Editing a nanobody against a bacterial sugar phosphatase

A tyrosine on a helix marks this site on D-glycero-beta-D-manno-heptose-1,7-bisphosphate 7-phosphatase from Escherichia coli. The surrounding surface includes a strand bearing more tyrosines and a helix rich in acidic residues. All structures and outcomes here are computed rather than measured, and real binding may differ.

Target: MAKSVPAIFLDRDGTINVDHGYVHEIDNFEFIDGVIDAMRELKKMGFALVVVTNQSGIARGKFTEAQFETLTEWMDWSLADRDVDLDGIYYCPHHPQGSVEEFRQVCDCRKPHPGMLLSARDYLHIDMAASYMVGDKLEDMQAAVAANVGTKVLVRTGKPITPEAENAADWVLNSLADLPQAIKKQQKPAQ

Starting nanobody: EVQLVESGGGVVQPGRSLRLSCAASGFTIRKYAMHWVRQAPGKGLEWIGNIGVLGFTDYNPSLKSLVTISRDDSTNTLYLQMNSLRAEDTAIYYCARDEHRFPPGPSPGDLSWGKGTLVTVSS

Structure prediction before any mutation:
């Protein structure tokens, strides 16, 4: 008997927080309106919440892994204080053209590769077919396809949506804030 | 400061059961995967199993029918239940925190270890 849980896989920048570019300091981290309430509702609905984020700023020398970890601890704590308990936080510090040698590499974790999603699947026992990927870019949708995530959700709160990203997505929403209701409507067949 | 303190070891007769505890401090146990590992005299480390952030357990297939891992989030404590103990189960038993709370993508896990508790199975 296999035990598993569905998840909401979340990009960080442009999905959870405003994408100010290379966000690595608490003072520059701004939650997008309504996403904390949405994340809390998604937990209540039975989903694990798993952050999956490319952080090429580490490889590009824009900030350190330690700075990223400090911000991430603060984000995790801030969400917990508002009754949002994240179940996983995965990041990719790599870039093949990075200036920091330790992180200059081609890897399996940098989206659109599925490595972070597959690691979460295995480590947390995620039912991928029942899961959602939420992001603002084509690479988020492509990583979800490669990891067999059931529903790909593109949001308008980050980078401008390209036609390619729209074509790769199952749903386009104005914000992560709209996701709980969108899921509930799908789960209630036409009456 | 992160600390892991195992307890509950001692001398036990073959065929009996024993429950080991691991008291965690300096971090929230629910936020990390937690492992049990043992080392018999003169042998290498043997992974027993783990319990993940969501409470799912995975076990060494050779030990799966004999052990159960659980945790109590309210007391920040990890447990190892061992049944039908045999002389070959004599070992130092360690709990360990999986350091991949914020893991980069696919990479081997690093563990932070407790000091261990000795279990001696002897008649």
């Amino acid at each position: 008997m296999a035990k598993s849980v569905p998840a909401i896989f979340l990009d960080r920048d442009g999905t959870i927080n405003v994408d100010h570019g290379y966000v690595h300091e608490i003072d520059n981290f701004e939650f997008i309106d309504g996403v904390i309430d949405a994340m809390r509702e998604l937990k209540k609905m039975g989903f694990a919440l798993v952050v999956v984020t490319n952080q090429s700023g580490i490889a590009r020398g824009k900030f350190t892994e330690a700075q990223f970890e400090t911000l991430t601890e603060w984000m995790d704590w801030s969400l917990a204080d508002r009754d949002v308990d994240l179940d996983g936080i995965y990041y990719c510090p790599h870039h093949p053209q990075g200036s920091v040698e330790e992180f200059r590499q081609v890897c399996d974790c940098r989206k659109p590769h599925p490595g972070m999603l597959l690691s979460a699947r295995d480590y947390l026992h995620i039912d991928m077919a029942a899961s959602y990927m939420v992001g603002d870019k084509l690479e988020d949708m492509q990583a979800a396809v490669a990891a067999n995530v059931g529903t790909k959700v593109l949001v308008r709160t980050g980078k401008p949506i390209t036609p390619e990203a729209e074509n790769a997505a199952d749903w386009v929403l104005n914000s992560l804030a709209d996701l709980p209701q969108a899921i509930k409507k799908q789960q209630k067949p036409a009456q | 400061e992160v600390q892991l303190v195992e307890s509950g070891g001692g001398v036990v007769q073959p065929g009996r059961s024993l429950r080991l505890s691991c008291a965690a401090s300096g971090f929230t146990i629910r936020k990390y995967a937690m492992h049990w590992v043992r080392q018999a005299p003169g042998k290498g480390l043997e992974w027993i199993g783990n319990i993940g952030v969501l409470g799912f357990t995975d076990y060494n297939p050779s030990l799966k029918s004999l052990v159960t891992i659980s945790r109590d989030d309210s007391t920040n404590t990890l447990y190892l239940q061992m049944n039908s103990l045999r002389a070959e189960d004599t070992a130092i038993y360690y709990c360990a925190r999986d350091e991949h709370r914020f893991p980069p993508g696919p990479s081997p896990g690093d563990l932070s270890w407790g000091k261990g508790t000795l279990v001696t199975v002897s008649s």

Numbering runs sequentially along each chain, without an antibody scheme, and every edit is in the binder. Of its binding loops, CDR1 initially forms salt bridges with target aspartates, CDR2 lies against the target's N-terminus and His125, and CDR3 follows the target strand from Ile89 to Tyr91.

Is Ala33Gly with Pro106Asn an upgrade?

Result: Yes, a predicted upgrade, and both edits are kept. In CDR1, Ala33 rests against target Tyr123, whereas glycine hydrogen bonds to it through the backbone, perhaps because losing the methyl allows a closer approach. In CDR3, Asn106 retains proline's contact with target Cys109. Either edit could be responsible.

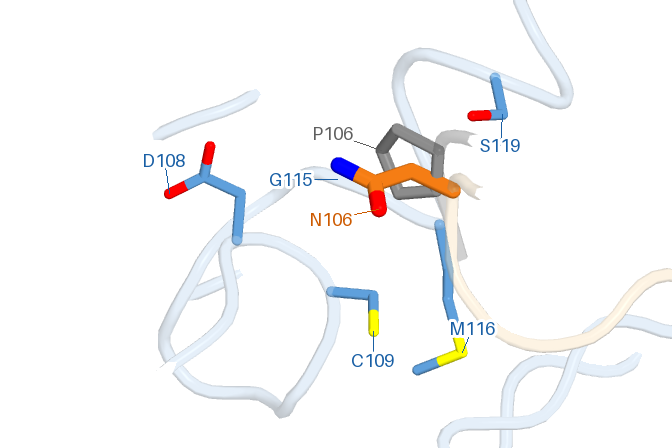
Pro106Asn, with the old side chain gray, the new one orange, and target residues including Cys109 and Gly115 blue. The close-ups each come from a single predicted structure, whose polar contacts are dashed; a bond that most other predictions lack is treated as absent in the text.

Do Tyr32Ile, Asp58Asn and Gly105Leu make this binder stickier?

Result: No, it is predicted to be less sticky than the best design so far, which stands. Beforehand, Tyr32 grazes target Tyr123, Asp58 hydrogen bonds to target His125, and Gly105 pairs its backbone with that of target Tyr91. Leucine might crowd this pairing, but the variant cannot be placed reliably.

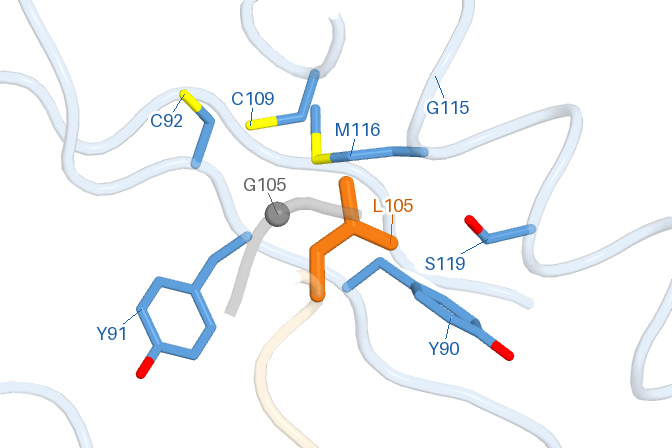
Gly105Leu with target Tyr90, Tyr91 and Cys92.

Is the Phe56Tyr, Pro103Val and Asn106Pro variant predicted to strengthen or weaken binding?

Result: Predicted to weaken it greatly, so it is dropped. Phe56 in CDR2 normally nestles among target Lys3, Ser4, Val5 and His125, where an added hydroxyl may fit poorly. Pro103 touches target Tyr90, and Asn106 touches target Cys109. With no dependable new pose, the cause stays open.

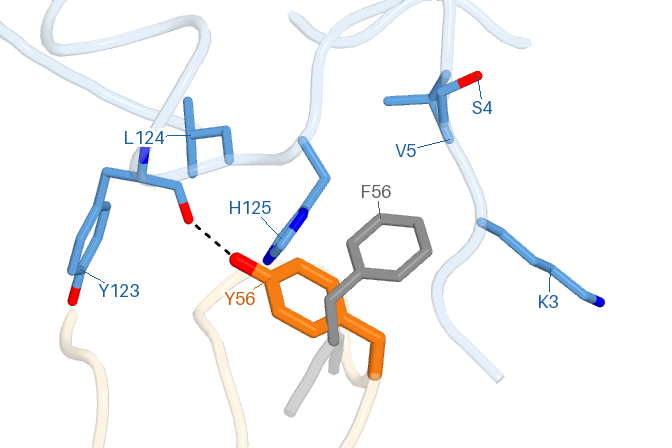
Phe56Tyr with target Lys3, Ser4, Val5 and His125.

How do Glu99Lys, Pro103Phe and Gly109Asp affect the bound state?

Result: The modelled bound state is stabilised, and these CDR3 edits carry forward. Phe103 keeps proline's contact with target Tyr90, reaches target Tyr123, and forms backbone hydrogen bonds with target Ile89 and Tyr91. Proline lacks a backbone NH, so replacing it plausibly improves strand pairing. Positions 99 and 109 make no lasting contact before or after, though their contribution cannot be excluded. Elsewhere, binder Val53 gains contact with target Asp87, and binder Gly33 loses its hydrogen bond.

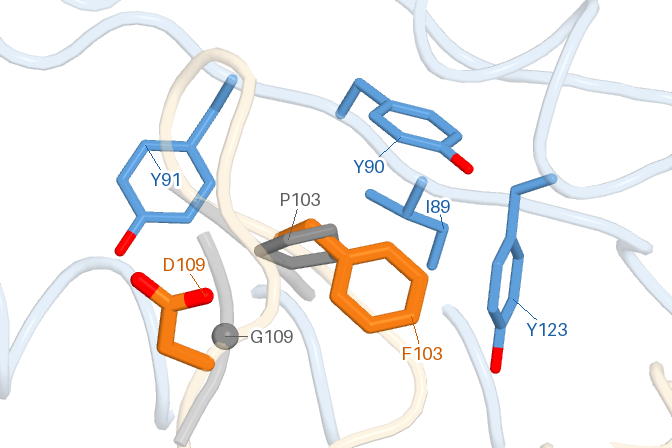
Pro103Phe and Gly109Asp with target Ile89, Tyr90, Tyr91 and Tyr123.

Say Phe103Ile goes into the binder. Gain, loss, or no real change?

Result: Probably a loss in predicted binding, so phenylalanine stays. Isoleucine preserves the backbone bonds and packing against target Tyr90 but misses target Tyr123. That may matter, although contacts also change at binder Arg30, Gly33 and Val53.

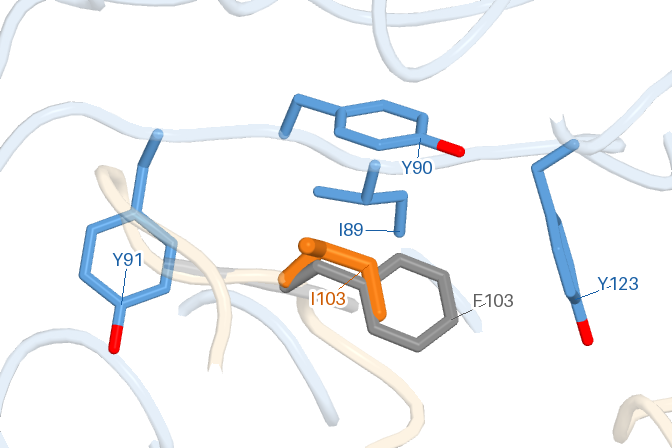
Phe103Ile with target Tyr90 and Tyr123.

Is the combination of Gly33Val, Phe56Gln and Pro104Phe an upgrade?

Result: No, a large predicted downgrade, and it is discarded. Valine adds bulk where Gly33 brushes target Tyr123, glutamine removes the ring lying against the target's N-terminus, and phenylalanine replaces a compact proline against target Tyr91. No trustworthy pose emerges to distinguish these effects.

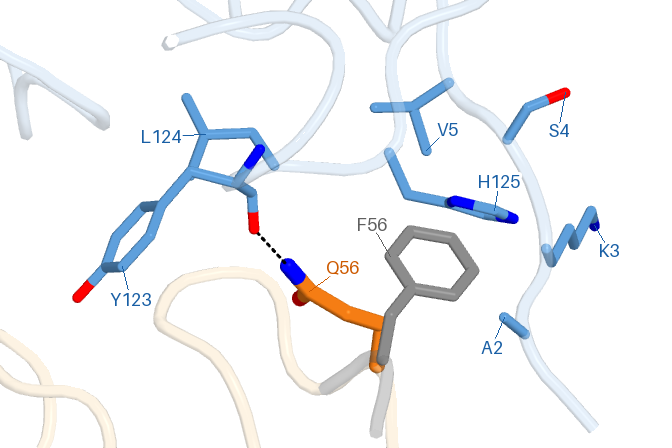
Phe56Gln with target Lys3, Ser4, Val5 and His125.

Do Arg101Trp and Phe103Met make the binder stickier?

Result: No, it is expected to be less sticky, and neither edit is kept. Arg101 in CDR3 forms a salt bridge with target Asp76 and a hydrogen bond to the backbone of target Leu86. Neutral tryptophan instead lies against target Glu69, Thr72, Glu73 and Ile89. The binder shifts, and Met103 meets target Tyr91, Pro93 and His94 without the strand pairing. New salt bridges from binder Lys31 and Lys99 apparently fail to compensate.

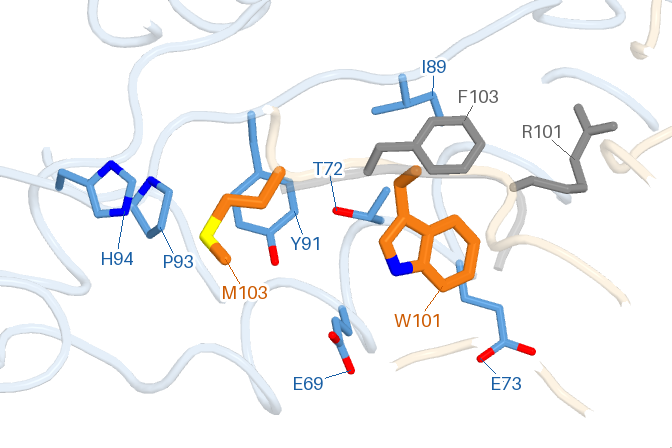
Arg101Trp and Phe103Met with target Glu69, Glu73, Tyr91 and Pro93.

Are Phe103Trp, Pro104Met and Gly105Lys predicted to strengthen or weaken binding?

Result: Predicted to weaken it, leaving the best design so far unchanged. The pose moves, with Trp103 still against target Tyr90 and Tyr123 and position 104 trading target Tyr91 for Pro93. Lys105 gains a salt bridge to target Glu69, but positions 103 and 105 both lose their backbone bonds. This suggests that side-chain contacts do not readily replace strand pairing.

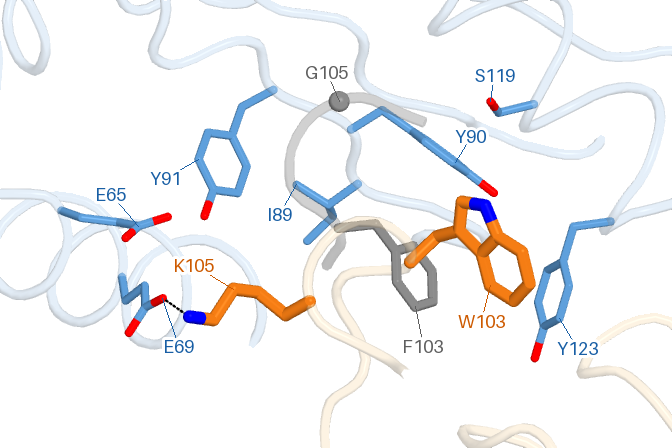
Phe103Trp and Gly105Lys with target Glu69, Tyr90, Tyr91 and Tyr123.

How would you characterise the impact of Phe102His on the bound state?

Result: The modelled bound state is strongly destabilised, so Phe102 stays. Its ring, in CDR3, sits between target Ile89 and the target helix residues Glu69, Thr72 and Glu73. Histidine yields no reliable pose. Despite the nearby acids, this niche seems to favor a nonpolar ring against their carbon atoms over a smaller, polar one.

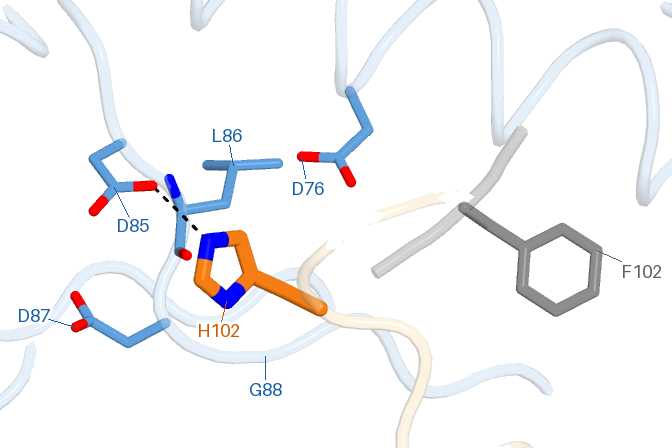
Phe102His, with the old binder laid onto the new pose, and target Asp76, Asp85 and Leu86.

Say Phe103Val goes into the binder. Gain, loss, or no real change?

Result: No real change in predicted binding, and phenylalanine is retained. Valine keeps the backbone bonds and the contact with target Tyr90 while giving up target Tyr123, so that last contact looks dispensable. Binder Leu54 and Asn106 pick up target Ala48 and His94, respectively. The contacts at position 103 do not explain why isoleucine seems to fare worse.

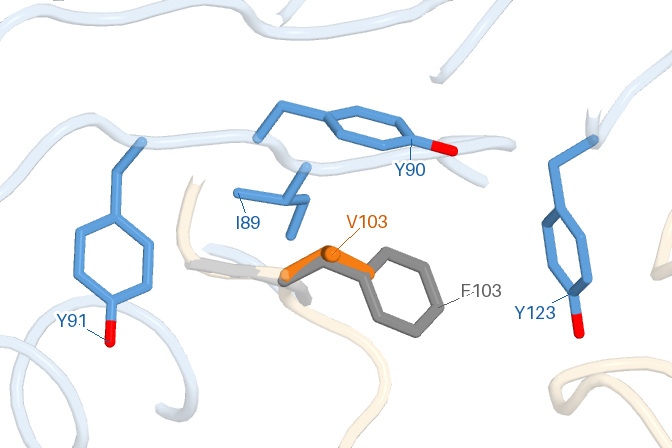
Phe103Val with target Ile89, Tyr90, Tyr91 and Tyr123.

Do Arg30Tyr, Asn50Ile and Pro104Ile amount to an upgrade?

Result: No, a steep predicted downgrade, and all are dropped. Arg30 in CDR1 and Asn50 in CDR2 only skim target Asp85 and Tyr123, respectively, while Pro104 leans on target Tyr91. The replacements might distort the loops, but the new pose is too uncertain to tell.

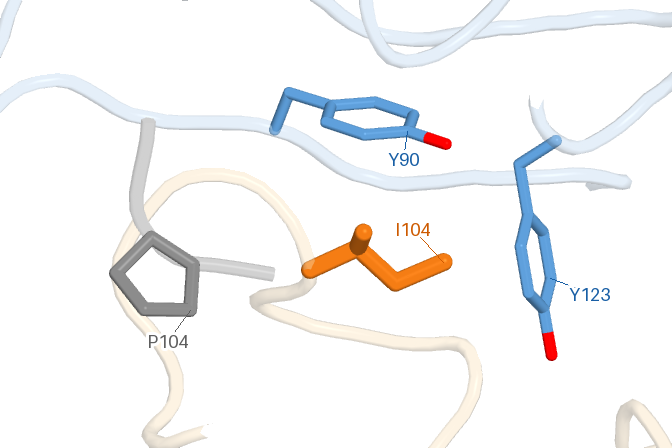
Pro104Ile, with the old binder laid onto the new pose, and target Tyr90 and Tyr123.

Do Phe56Leu, Phe102His and Phe103Trp make the binder stickier?

Result: No, far less sticky in the prediction, and the variant is set aside. The rings facing the target's N-terminus, acidic helix and strand all change, and no convincing pose remains. Phe102His is damaging alone and could suffice to explain this.

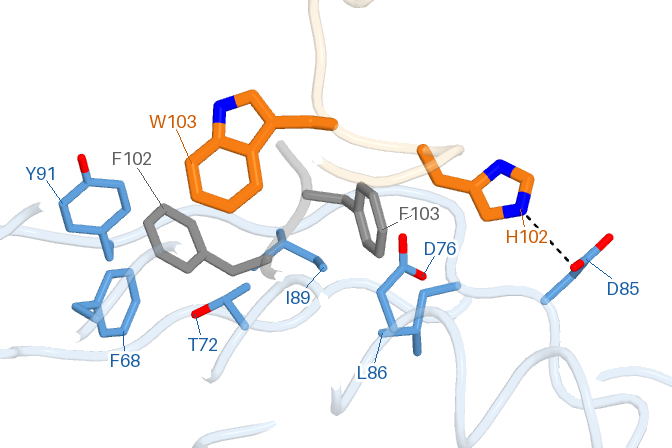
Phe102His and Phe103Trp, with the old binder laid onto the new pose, and target Thr72, Ile89 and Tyr91.

Is Asp110Ser predicted to strengthen or weaken binding?

Result: Predicted to strengthen it, making this the best design so far. Neither residue at this CDR3 position touches the target consistently, so contacts do not explain the gain. Removing a negative charge may suit the acidic site or alter the loop's preferred shape.

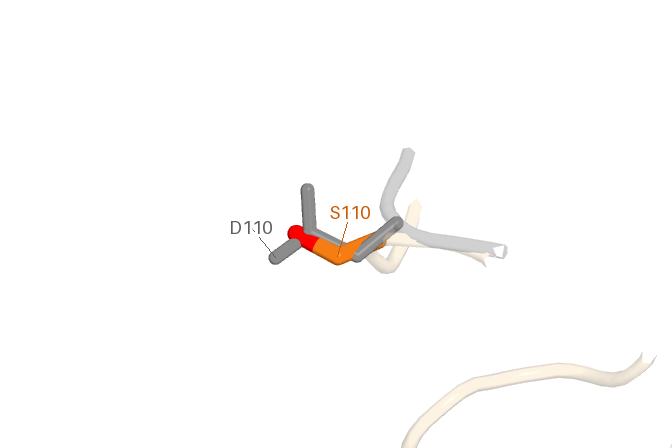
Asp110Ser, with no target residue close enough to be drawn.

What do Phe56Tyr, Phe103Ile and Gly105Asn do to the bound state?

Result: The computed bound state is greatly destabilised, and none is kept. The edits add a hydroxyl beside the target's N-terminus, remove a ring from target Tyr123, and add a side chain where glycine pairs with target Tyr91. Any could contribute, and the resulting placement is uncertain.

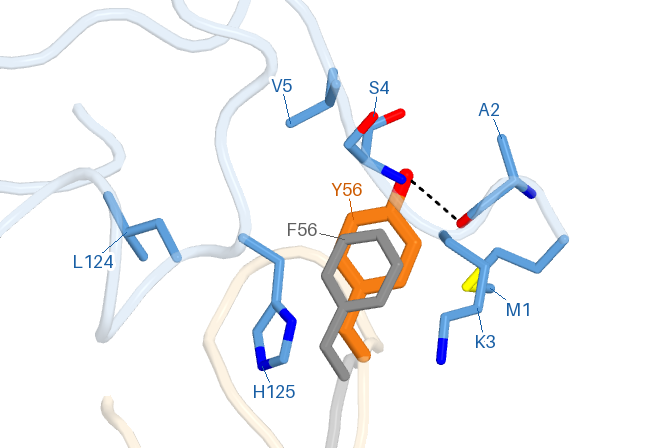
Phe56Tyr with target Ala2, Lys3, Ser4, Val5 and His125.

Say Phe56Gln, Asp98Val and Asn106Lys go into the binder. Gain, loss, or no real change?

Result: A large predicted loss, so the best design so far stands. Glutamine lacks the aromatic face that Phe56 offers the target's N-terminus, valine cannot reproduce aspartate's hydrogen bond to target Tyr123, and lysine is longer than the asparagine beside target Cys109 and Gly115. Without a credible pose, these remain possible causes.

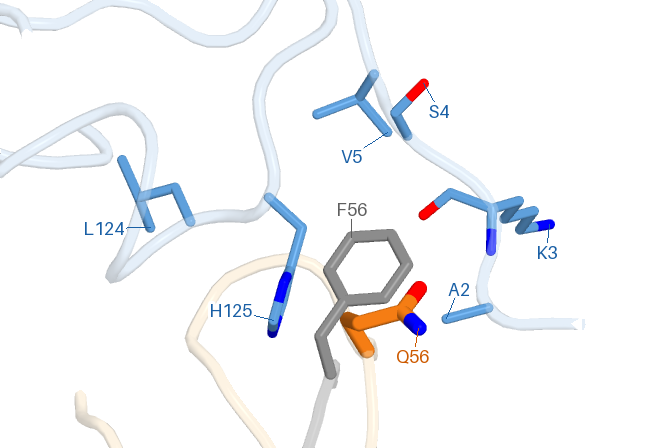
Phe56Gln with target Ala2, Lys3, Val5 and His125.

Is Pro104Ser an upgrade?

Result: No, more of a predicted sidegrade, and proline stays. Serine rests against target Tyr91 as proline does, suggesting that the rigid ring is not essential here.

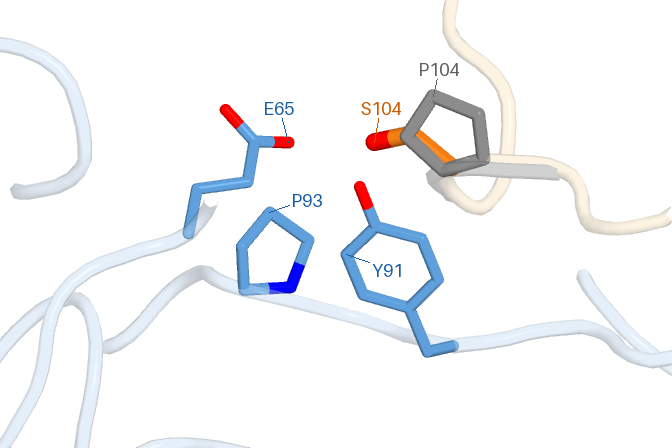
Pro104Ser with target Glu65, Tyr91 and Pro93.

The best design overall carries Ala33Gly, Glu99Lys, Pro103Phe, Pro106Asn, Gly109Asp and Asp110Ser. It is predicted to be far better than the start, with a confidently modelled interface.

Final nanobody: EVQLVESGGGVVQPGRSLRLSCAASGFTIRKYGMHWVRQAPGKGLEWIGNIGVLGFTDYNPSLKSLVTISRDDSTNTLYLQMNSLRAEDTAIYYCARDKHRFFPGNSPDSLSWGKGTLVTVSS

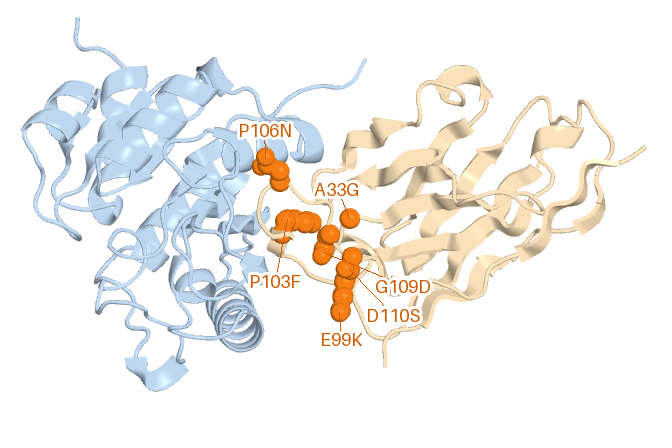
The final complex, with the target pale blue, the binder pale orange, and side chains that differ from the start as orange spheres.

The predictions favor a CDR3 that pairs its backbone with target Ile89 and Tyr91. Phenylalanine or valine serves at binder position 103, compact proline or serine at 104, and glycine at 105. The clearest side-chain preference is for nonpolar Phe102, between the target's helix and strand. Away from direct contact, serine is favored over aspartate at binder position 110.

Around this core, binder Lys31 and Arg101 offer positive charges to target Asp85 and Asp76. Binder His35 and Asp98 hydrogen bond to target Tyr123, and binder Asp58 to target His125. Nonpolar Val53 and Leu54 in CDR2 pack near target Asp87, while binder Phe56 covers the target's N-terminus.

The predictions argue against histidine at 102 and against changes that break strand pairing. Every variant replacing binder Phe56 or Gly105, or enlarging position 104, also fares worse, although those edits always come with others and their individual costs are unknown.